# A helical minibinder for an Xre/MbcA/ParS-like antitoxin domain

The surface covered by the binder was formed by helices and adjoining loops, where arginine, lysine and acidic side chains lay alongside a small nonpolar patch of alanine, valine and proline. It belonged to an antitoxin Xre/MbcA/ParS-like toxin-binding domain-containing protein from Actinomycetota.

Target sequence: MRAYDDAVRSTFPELVTKLRDIIGVRLVAYIGNVKSTKPVAEWAVGPREPGETDRDRLFVAYQIAALLRERKEAVTVQSWFKGMNPALNDASPARVLREGDPNEVGPEVMAAAKAFAFIG

The 90-residue minibinder met this surface mainly through its second helix, with additional contacts from its first.

Starting sequence: SKEELLRLLRKAAAQLEKDIEAWKEKEDDPATSIEMEAIYAPLVEKSEDAEVFVEMAIKGIEKGEFSEAELEEIREAVEELLRILERQAQ

The two are predicted to dock like this:
Amino acid sequence: MRAYDDAVRSTFPELVTKLRDIIGVRLVAYIGNVKSTKPVAEWAVGPREPGETDRDRLFVAYQIAALLRERKEAVTVQSWFKGMNPALNDASPARVLREGDPNEVGPEVMAAAKAFAFIG
Amino acid sequence: SKEELLRLLRKAAAQLEKDIEAWKEKEDDPATSIEMEAIYAPLVEKSEDAEVFVEMAIKGIEKGEFSEAELEEIREAVEELLRILERQAQ
Repeated sequence: MRAYDDAVRSTFPELVTKLRDIIGVRLVAYIGNVKSTKPVAEWAVGPREPGETDRDRLFVAYQIAALLRERKEAVTVQSWFKGMNPALNDASPARVLREGDPNEVGPEVMAAAKAFAFIG
Repeated sequence: SKEELLRLLRKAAAQLEKDIEAWKEKEDDPATSIEMEAIYAPLVEKSEDAEVFVEMAIKGIEKGEFSEAELEEIREAVEELLRILERQAQ
């Protein structure tokens, strides 16, 4: 499956559902800047959307998660998102995505993900 | 009828809220093992999705937004949901 192509063709509820299936609802909530899991269900079922910046964060997160899932098991992808990453100044990929501007940090996190996906 | 369908939906919503609260409490309990958290997390996730579905259905029925075919689909879905919730309560 081609991660970028799949992300562009998905509705936002479909993208959230697929992301959640890879990295779990709590990481989706964290990257999407909400404090609980119910808003994620609202995004996945469809009645609500996050703000534009958080939606962009989730889009980037899905592209990364889907790329990694081509070569790694979901539990490994989840661990990668949570773990301190030397290429990201020892911040976790999830934290970098949550705290940064997705247009600025997205390419950096994607590069770190590609290095992880293809080393192994 | 529409009134009976709303009653079923509200019954499901009440049970889902109770179940979600109970499982989140167990998930957040510091004594809960990582293995048990892995069991509770999917139950919360599925139940929150179902809760959102039920909330949307109630709102749409109250606003008259559904066809008779759609109301029948909603009835079948909530009846199945209630059967599942009853088994989980046992």

Every structure, and every gain, loss or lack of change, was estimated by computation rather than measured. Each variant carried one mutation in the binder and was compared with the baseline, the best design up to that point.

## Glu48Ser

Glu48Ser was strongly disfavored by the calculation. Glu48, on helix 2, had hydrogen-bonded to target Thr37 and rested against both Thr37 and Lys38. With serine, the binder could not be placed reliably. Serine can form hydrogen bonds, but was probably too short to preserve these contacts.

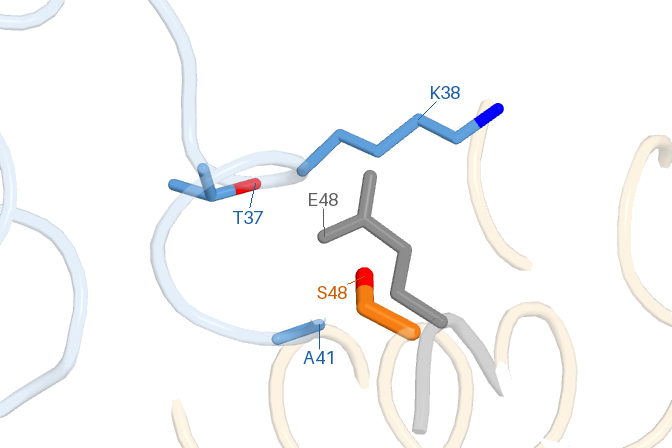
Glu48Ser, with the old side chain in gray, the new one in orange and target Thr37, Lys38 and Ala41 in blue. In every panel, a dashed line is a polar contact in that particular model; some don't hold up in repeat predictions, and the text doesn't count them.

## Asp49Gln

The Asp49Gln variant was much less likely to bind, by the model. The helix 2 aspartate had formed a salt bridge with target Arg20 and touched target Val45. Glutamine, longer and uncharged, could not supply that ion pair, which may explain why no dependable complex emerged.

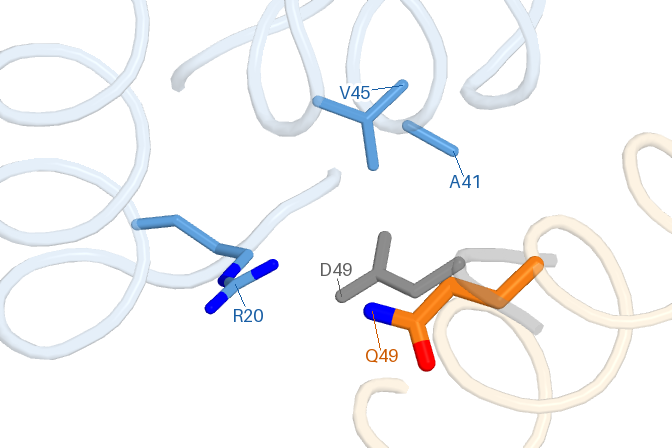
Asp49Gln beside target Arg20, Ala41 and Val45.

## Glu48His

Glu48His was predicted to diminish binding sharply, and left the binder's position uncertain. Histidine is larger than serine, but its rigid, mostly neutral ring apparently could not imitate a flexible glutamate lying along target Thr37 and Lys38.

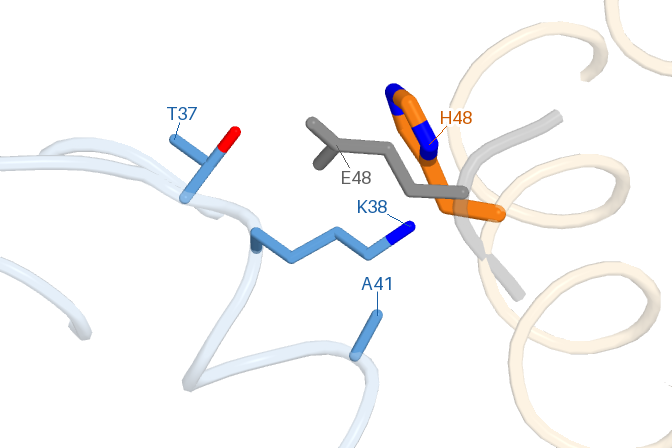
Glu48His with target Thr37, Lys38 and Ala41.

## Ala41Glu

With Ala41Glu, the modelled interface improved. The binder's alanine, on helix 2, had made no consistent contact, whereas glutamate reached target Val25, lay against it and hydrogen-bonded to its backbone. A carboxylate can accept a hydrogen bond from a backbone amide, so even a nonpolar residue can offer it a polar partner. The mutation entered the baseline.

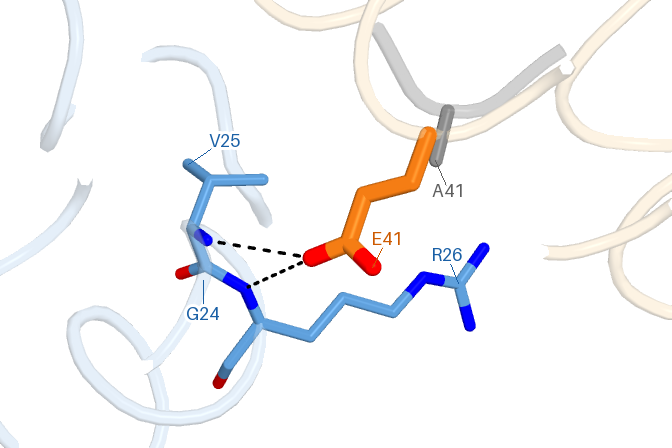
Ala41Glu next to target Gly24, Val25 and Arg26.

## Phe53Tyr

Phe53Tyr was predicted to boost binding and was also carried forward. Phenylalanine at this helix 2 position had no lasting contact with the target, but tyrosine met target Val45. The added hydroxyl may have extended the side chain just enough to reach the nonpolar patch.

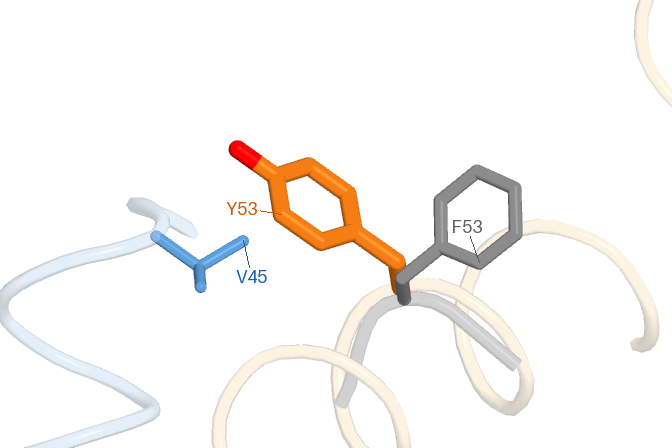
Phe53Tyr and target Val45.

## Asp49Gln in the Ala41Glu/Phe53Tyr background

Repeated on the new baseline, Asp49Gln was again heavily disfavored by the calculation, with no trustworthy bound arrangement. The contacts added at binder positions 41 and 53 evidently could not compensate for removing the aspartate that paired with target Arg20.

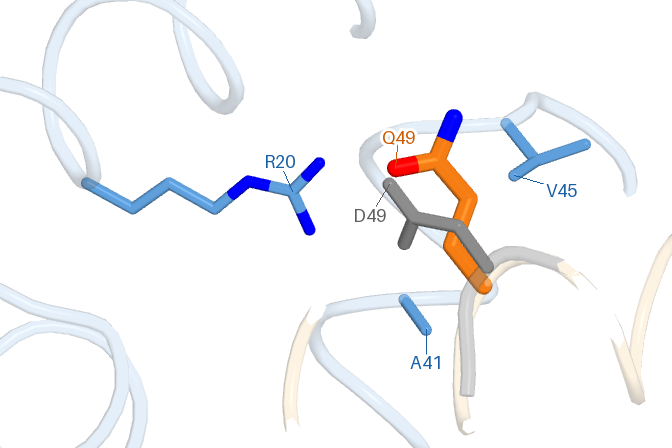
The Asp49Gln variant laid onto the earlier design's pose, with target Arg20, Ala41 and Val45.

## Lys24Gln

Lys24Gln left predicted binding about the same. On helix 1, both lysine and glutamine hydrogen-bonded to target Thr37, suggesting that this contact did not require a positive charge. The baseline kept its lysine.

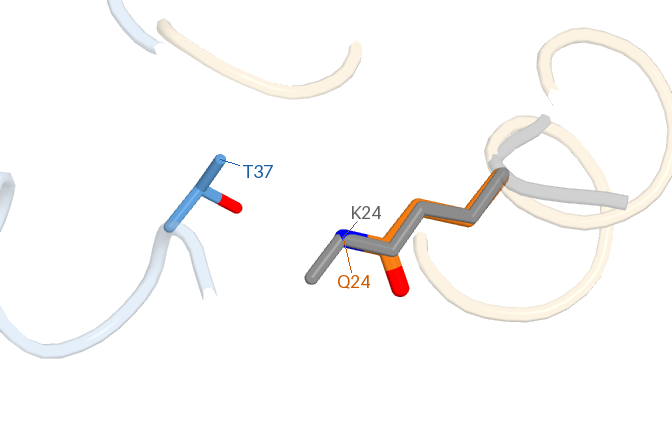
Lys24Gln beside target Thr37.

## Val52Ala

The modelled interface deteriorated severely with Val52Ala. From helix 2, the valine had nestled among target Lys38, Ala41, Glu42, Val45 and Pro47. The alanine variant had no well-defined placement, probably because removing two methyl groups left too little side chain to fill this site.

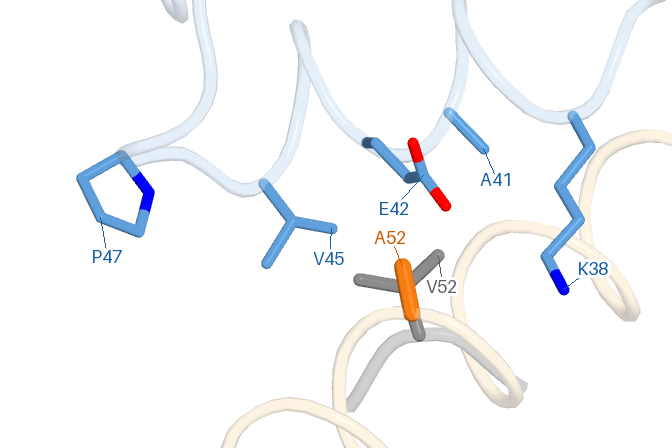
Val52Ala among target Lys38, Ala41, Glu42, Val45 and Pro47.

## Glu48Ser in the Ala41Glu/Phe53Tyr background

Glu48Ser made this baseline, too, far less likely to bind, by the model. Glutamate had still been hydrogen-bonded to target Thr37 and lying against Lys38, and serine again yielded no reliable complex. The gains elsewhere on helix 2 had not made these contacts dispensable, it appeared.

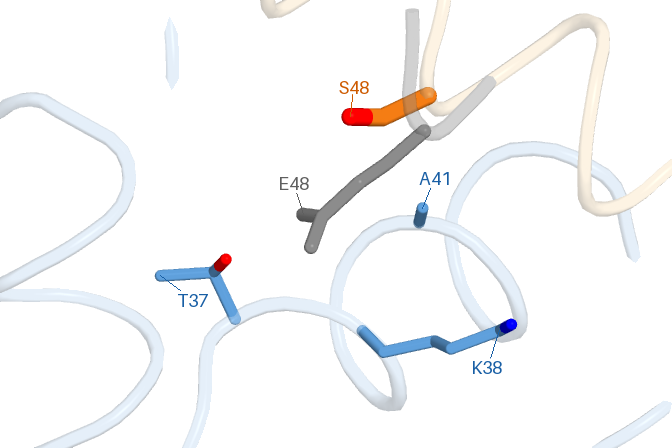
Glu48Ser near target Thr37, Lys38 and Ala41.

## Glu48Asp

The calculation strongly disfavored Glu48Asp and could not settle on a bound position. Aspartate retained the negative charge but was one methylene shorter. Charge alone therefore seemed insufficient without the reach to meet target Thr37 and Lys38.

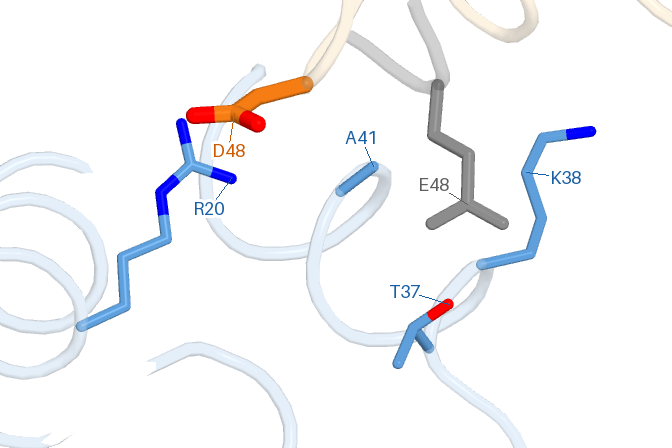
The Glu48Asp variant superimposed on the earlier design's pose, with target Arg20, Thr37, Lys38 and Ala41.

## Glu48Ile

Glu48Ile was predicted to diminish binding greatly, and gave no convincing complex. Isoleucine offered nonpolar bulk, but its branched side chain could not hydrogen-bond to target Thr37. Together, the four replacements suggested that the position needed glutamate's combination of length, flexibility and a charged tip.

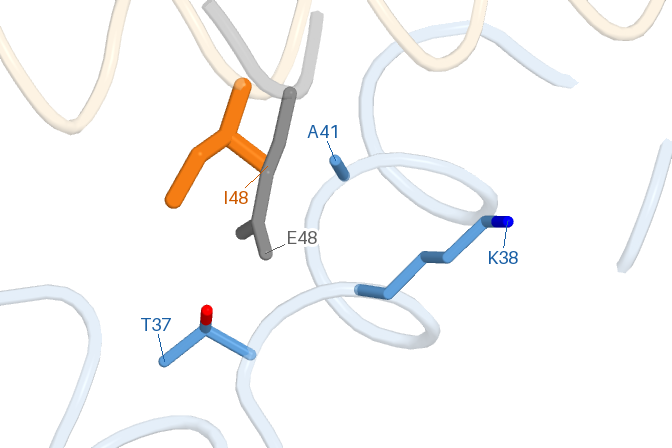
Glu48Ile alongside target Thr37, Lys38 and Ala41.

## Glu51Lys

By the model, Glu51Lys made binding much less likely. Glu51, on helix 2, had lain against target Lys38 and formed a salt bridge with it. The variant could not be positioned with confidence, plausibly because reversing the charge turned attraction into repulsion.

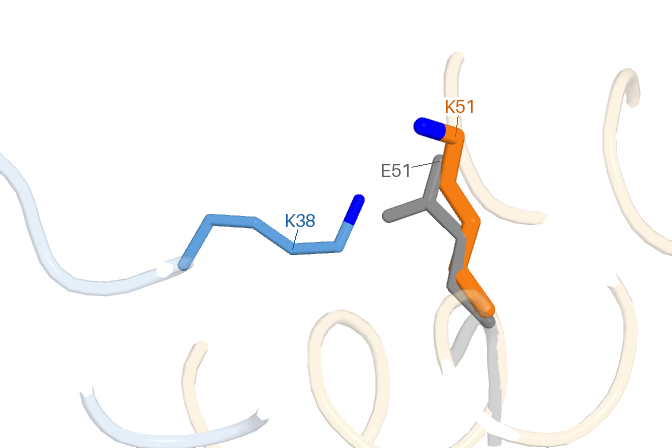
The Glu51Lys variant overlaid on the earlier design's pose, with target Lys38.

## Glu51Tyr

With Glu51Tyr, the modelled interface deteriorated markedly. Tyrosine still leaned on target Lys38, but the salt bridge was gone, and binder Val52 lost its own contact with that lysine. Packing apparently could not substitute for a negative charge here.

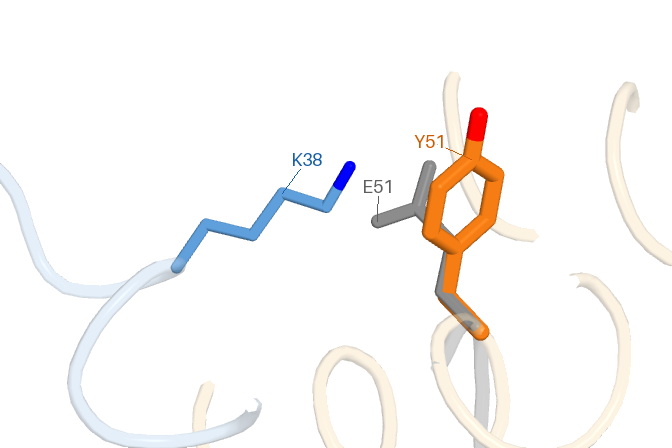
Glu51Tyr next to target Lys38.

## Glu45Tyr

The calculation was essentially indifferent to Glu45Tyr. The helix 2 glutamate had packed against target Arg20 and formed a salt bridge with it, but also sat near the like charge of target Asp21. Tyrosine touched target Arg20 and Val25, so its packing and the relief of repulsion may have offset the lost ion pair. Glutamate stayed in the baseline.

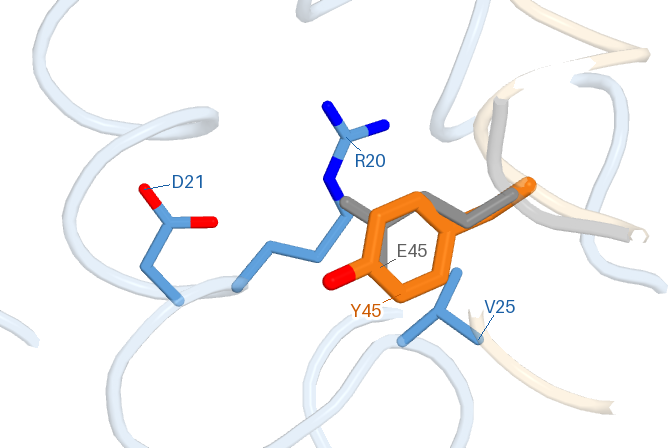
Glu45Tyr with target Arg20, Asp21 and Val25.

## Glu27Lys

A steep fall in binding was predicted for Glu27Lys. From helix 1, Glu27 had rested on target Arg26 and paired with its charge. Lysine would bring two positive groups together, a likely reason why the variant lacked a credible bound position.

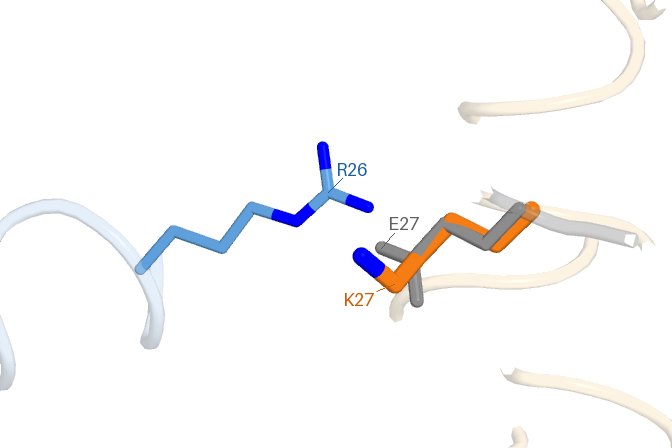
The Glu27Lys variant laid onto the earlier design's pose, with target Arg26.

## Met56Phe

Met56Phe was strongly disfavored by the calculation. The methionine, late in helix 2, had lain against target Pro47, while phenylalanine left the complex poorly defined. Both are nonpolar, so shape was the probable difficulty: a rigid ring cannot adapt to a surface as a flexible chain can.

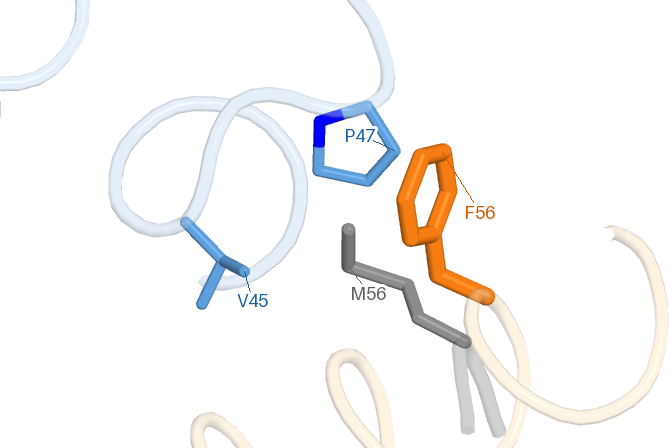
Met56Phe near target Val45 and Pro47.

## Pro42Lys

Pro42Lys was predicted to boost binding greatly and joined the baseline. Proline had made no persistent target contact, whereas lysine formed a salt bridge with target Asp21. The neighboring binder residue, Glu41, gained contacts with target Gly24 and Arg26 while losing its hydrogen bond to the Val25 backbone. Removing a proline may also have made helix 2 more regular, although this variant could not separate that effect from the new ion pair.

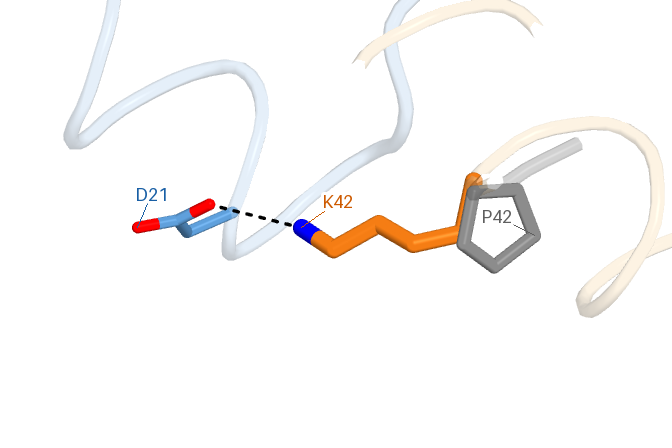
Pro42Lys beside target Asp21.

## Glu41Arg

The Glu41Arg variant was far less likely to bind, by the model. Glutamate had run along target Gly24, Val25 and Arg26, now hydrogen-bonding to the Arg26 backbone. Arginine held no steady contact, perhaps because target Arg26 repelled it. Elsewhere, binder Glu27 stopped packing against that arginine, and binder Glu48 lost a hydrogen bond to the backbone of target Lys38.

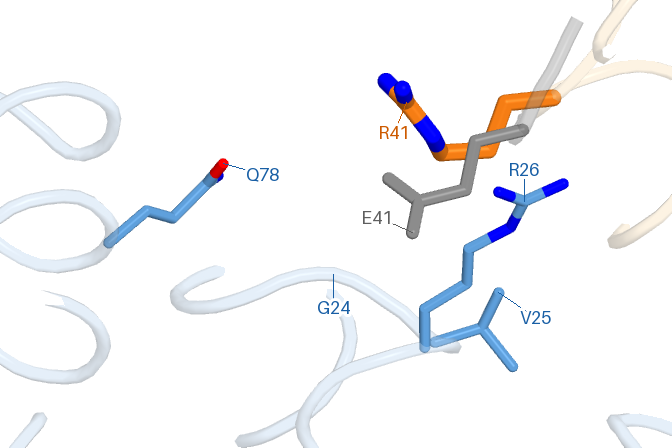
Glu41Arg with target Gly24, Val25, Arg26 and Gln78.

## Glu45Asp

Glu45Asp caused the modelled interface to deteriorate sharply. In this baseline, glutamate had touched target Arg20 and Val25 and formed a salt bridge with Arg20. Aspartate kept none of these contacts, and binder Glu41 lost its packing with target Gly24 and Arg26, along with its backbone hydrogen bond. Since uncharged tyrosine had been tolerated earlier, reach seemed to matter more than charge.

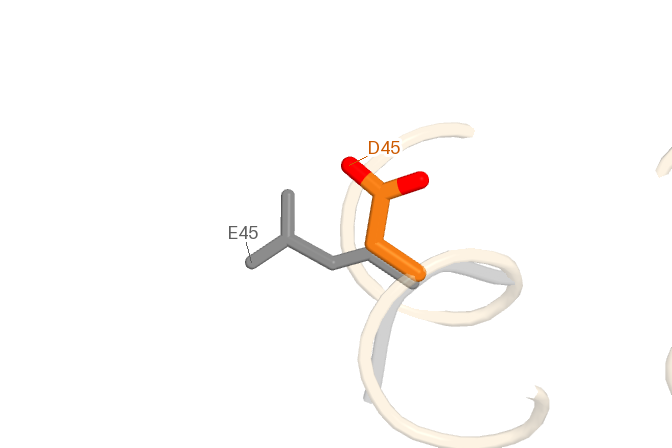
Glu45Asp, with the old binder laid onto the new pose.

## Ala41Glu/Pro42Lys/Phe53Tyr

The best design overall was Ala41Glu/Pro42Lys/Phe53Tyr. The calculation favored it over the start by a wide margin, and its interface was predicted with confidence.

Final sequence: SKEELLRLLRKAAAQLEKDIEAWKEKEDDPATSIEMEAIYEKLVEKSEDAEVYVEMAIKGIEKGEFSEAELEEIREAVEELLRILERQAQ

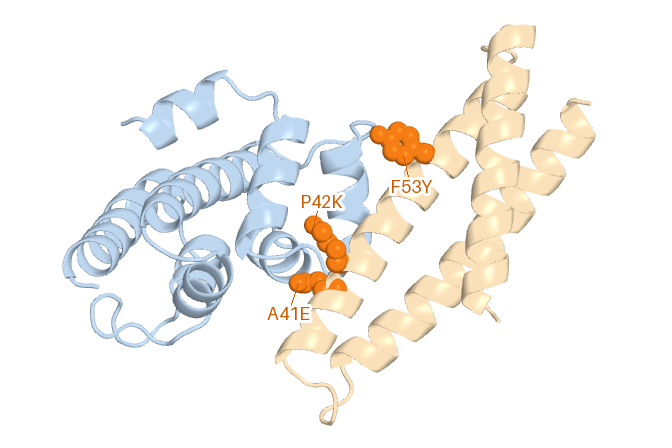
The final complex, with the target in pale blue, the binder in pale orange and the side chains that differ from the start as orange spheres.

The predictions favored a largely acidic binder face matched to the target's basic residues: Glu27 for target Arg26, Asp49 for target Arg20 and Glu51 for target Lys38. Binder Asp28 and Glu37 also paired with Arg26, and Glu55 with Lys38, though none of these three was varied. Opposite target Asp21, the preference was for a positive charge, supplied by binder Lys42.

Length and shape counted as well. The models favored glutamate at binder position 41, along the target's Gly24 to Arg26 stretch, and at 48, against target Thr37 and Lys38. Position 45 accepted either glutamate or tyrosine, and position 24 either lysine or glutamine. The target's nonpolar patch around Val45 and Pro47 was best covered by binder Val52, Tyr53 and a flexible Met56.

The changes to avoid, according to the predictions, were positive charges at binder positions 27, 41 and 51, loss of the acid at 49 or 51, shorter side chains at 45 or 52, a phenyl ring at 56, and any of the tested replacements for Glu48.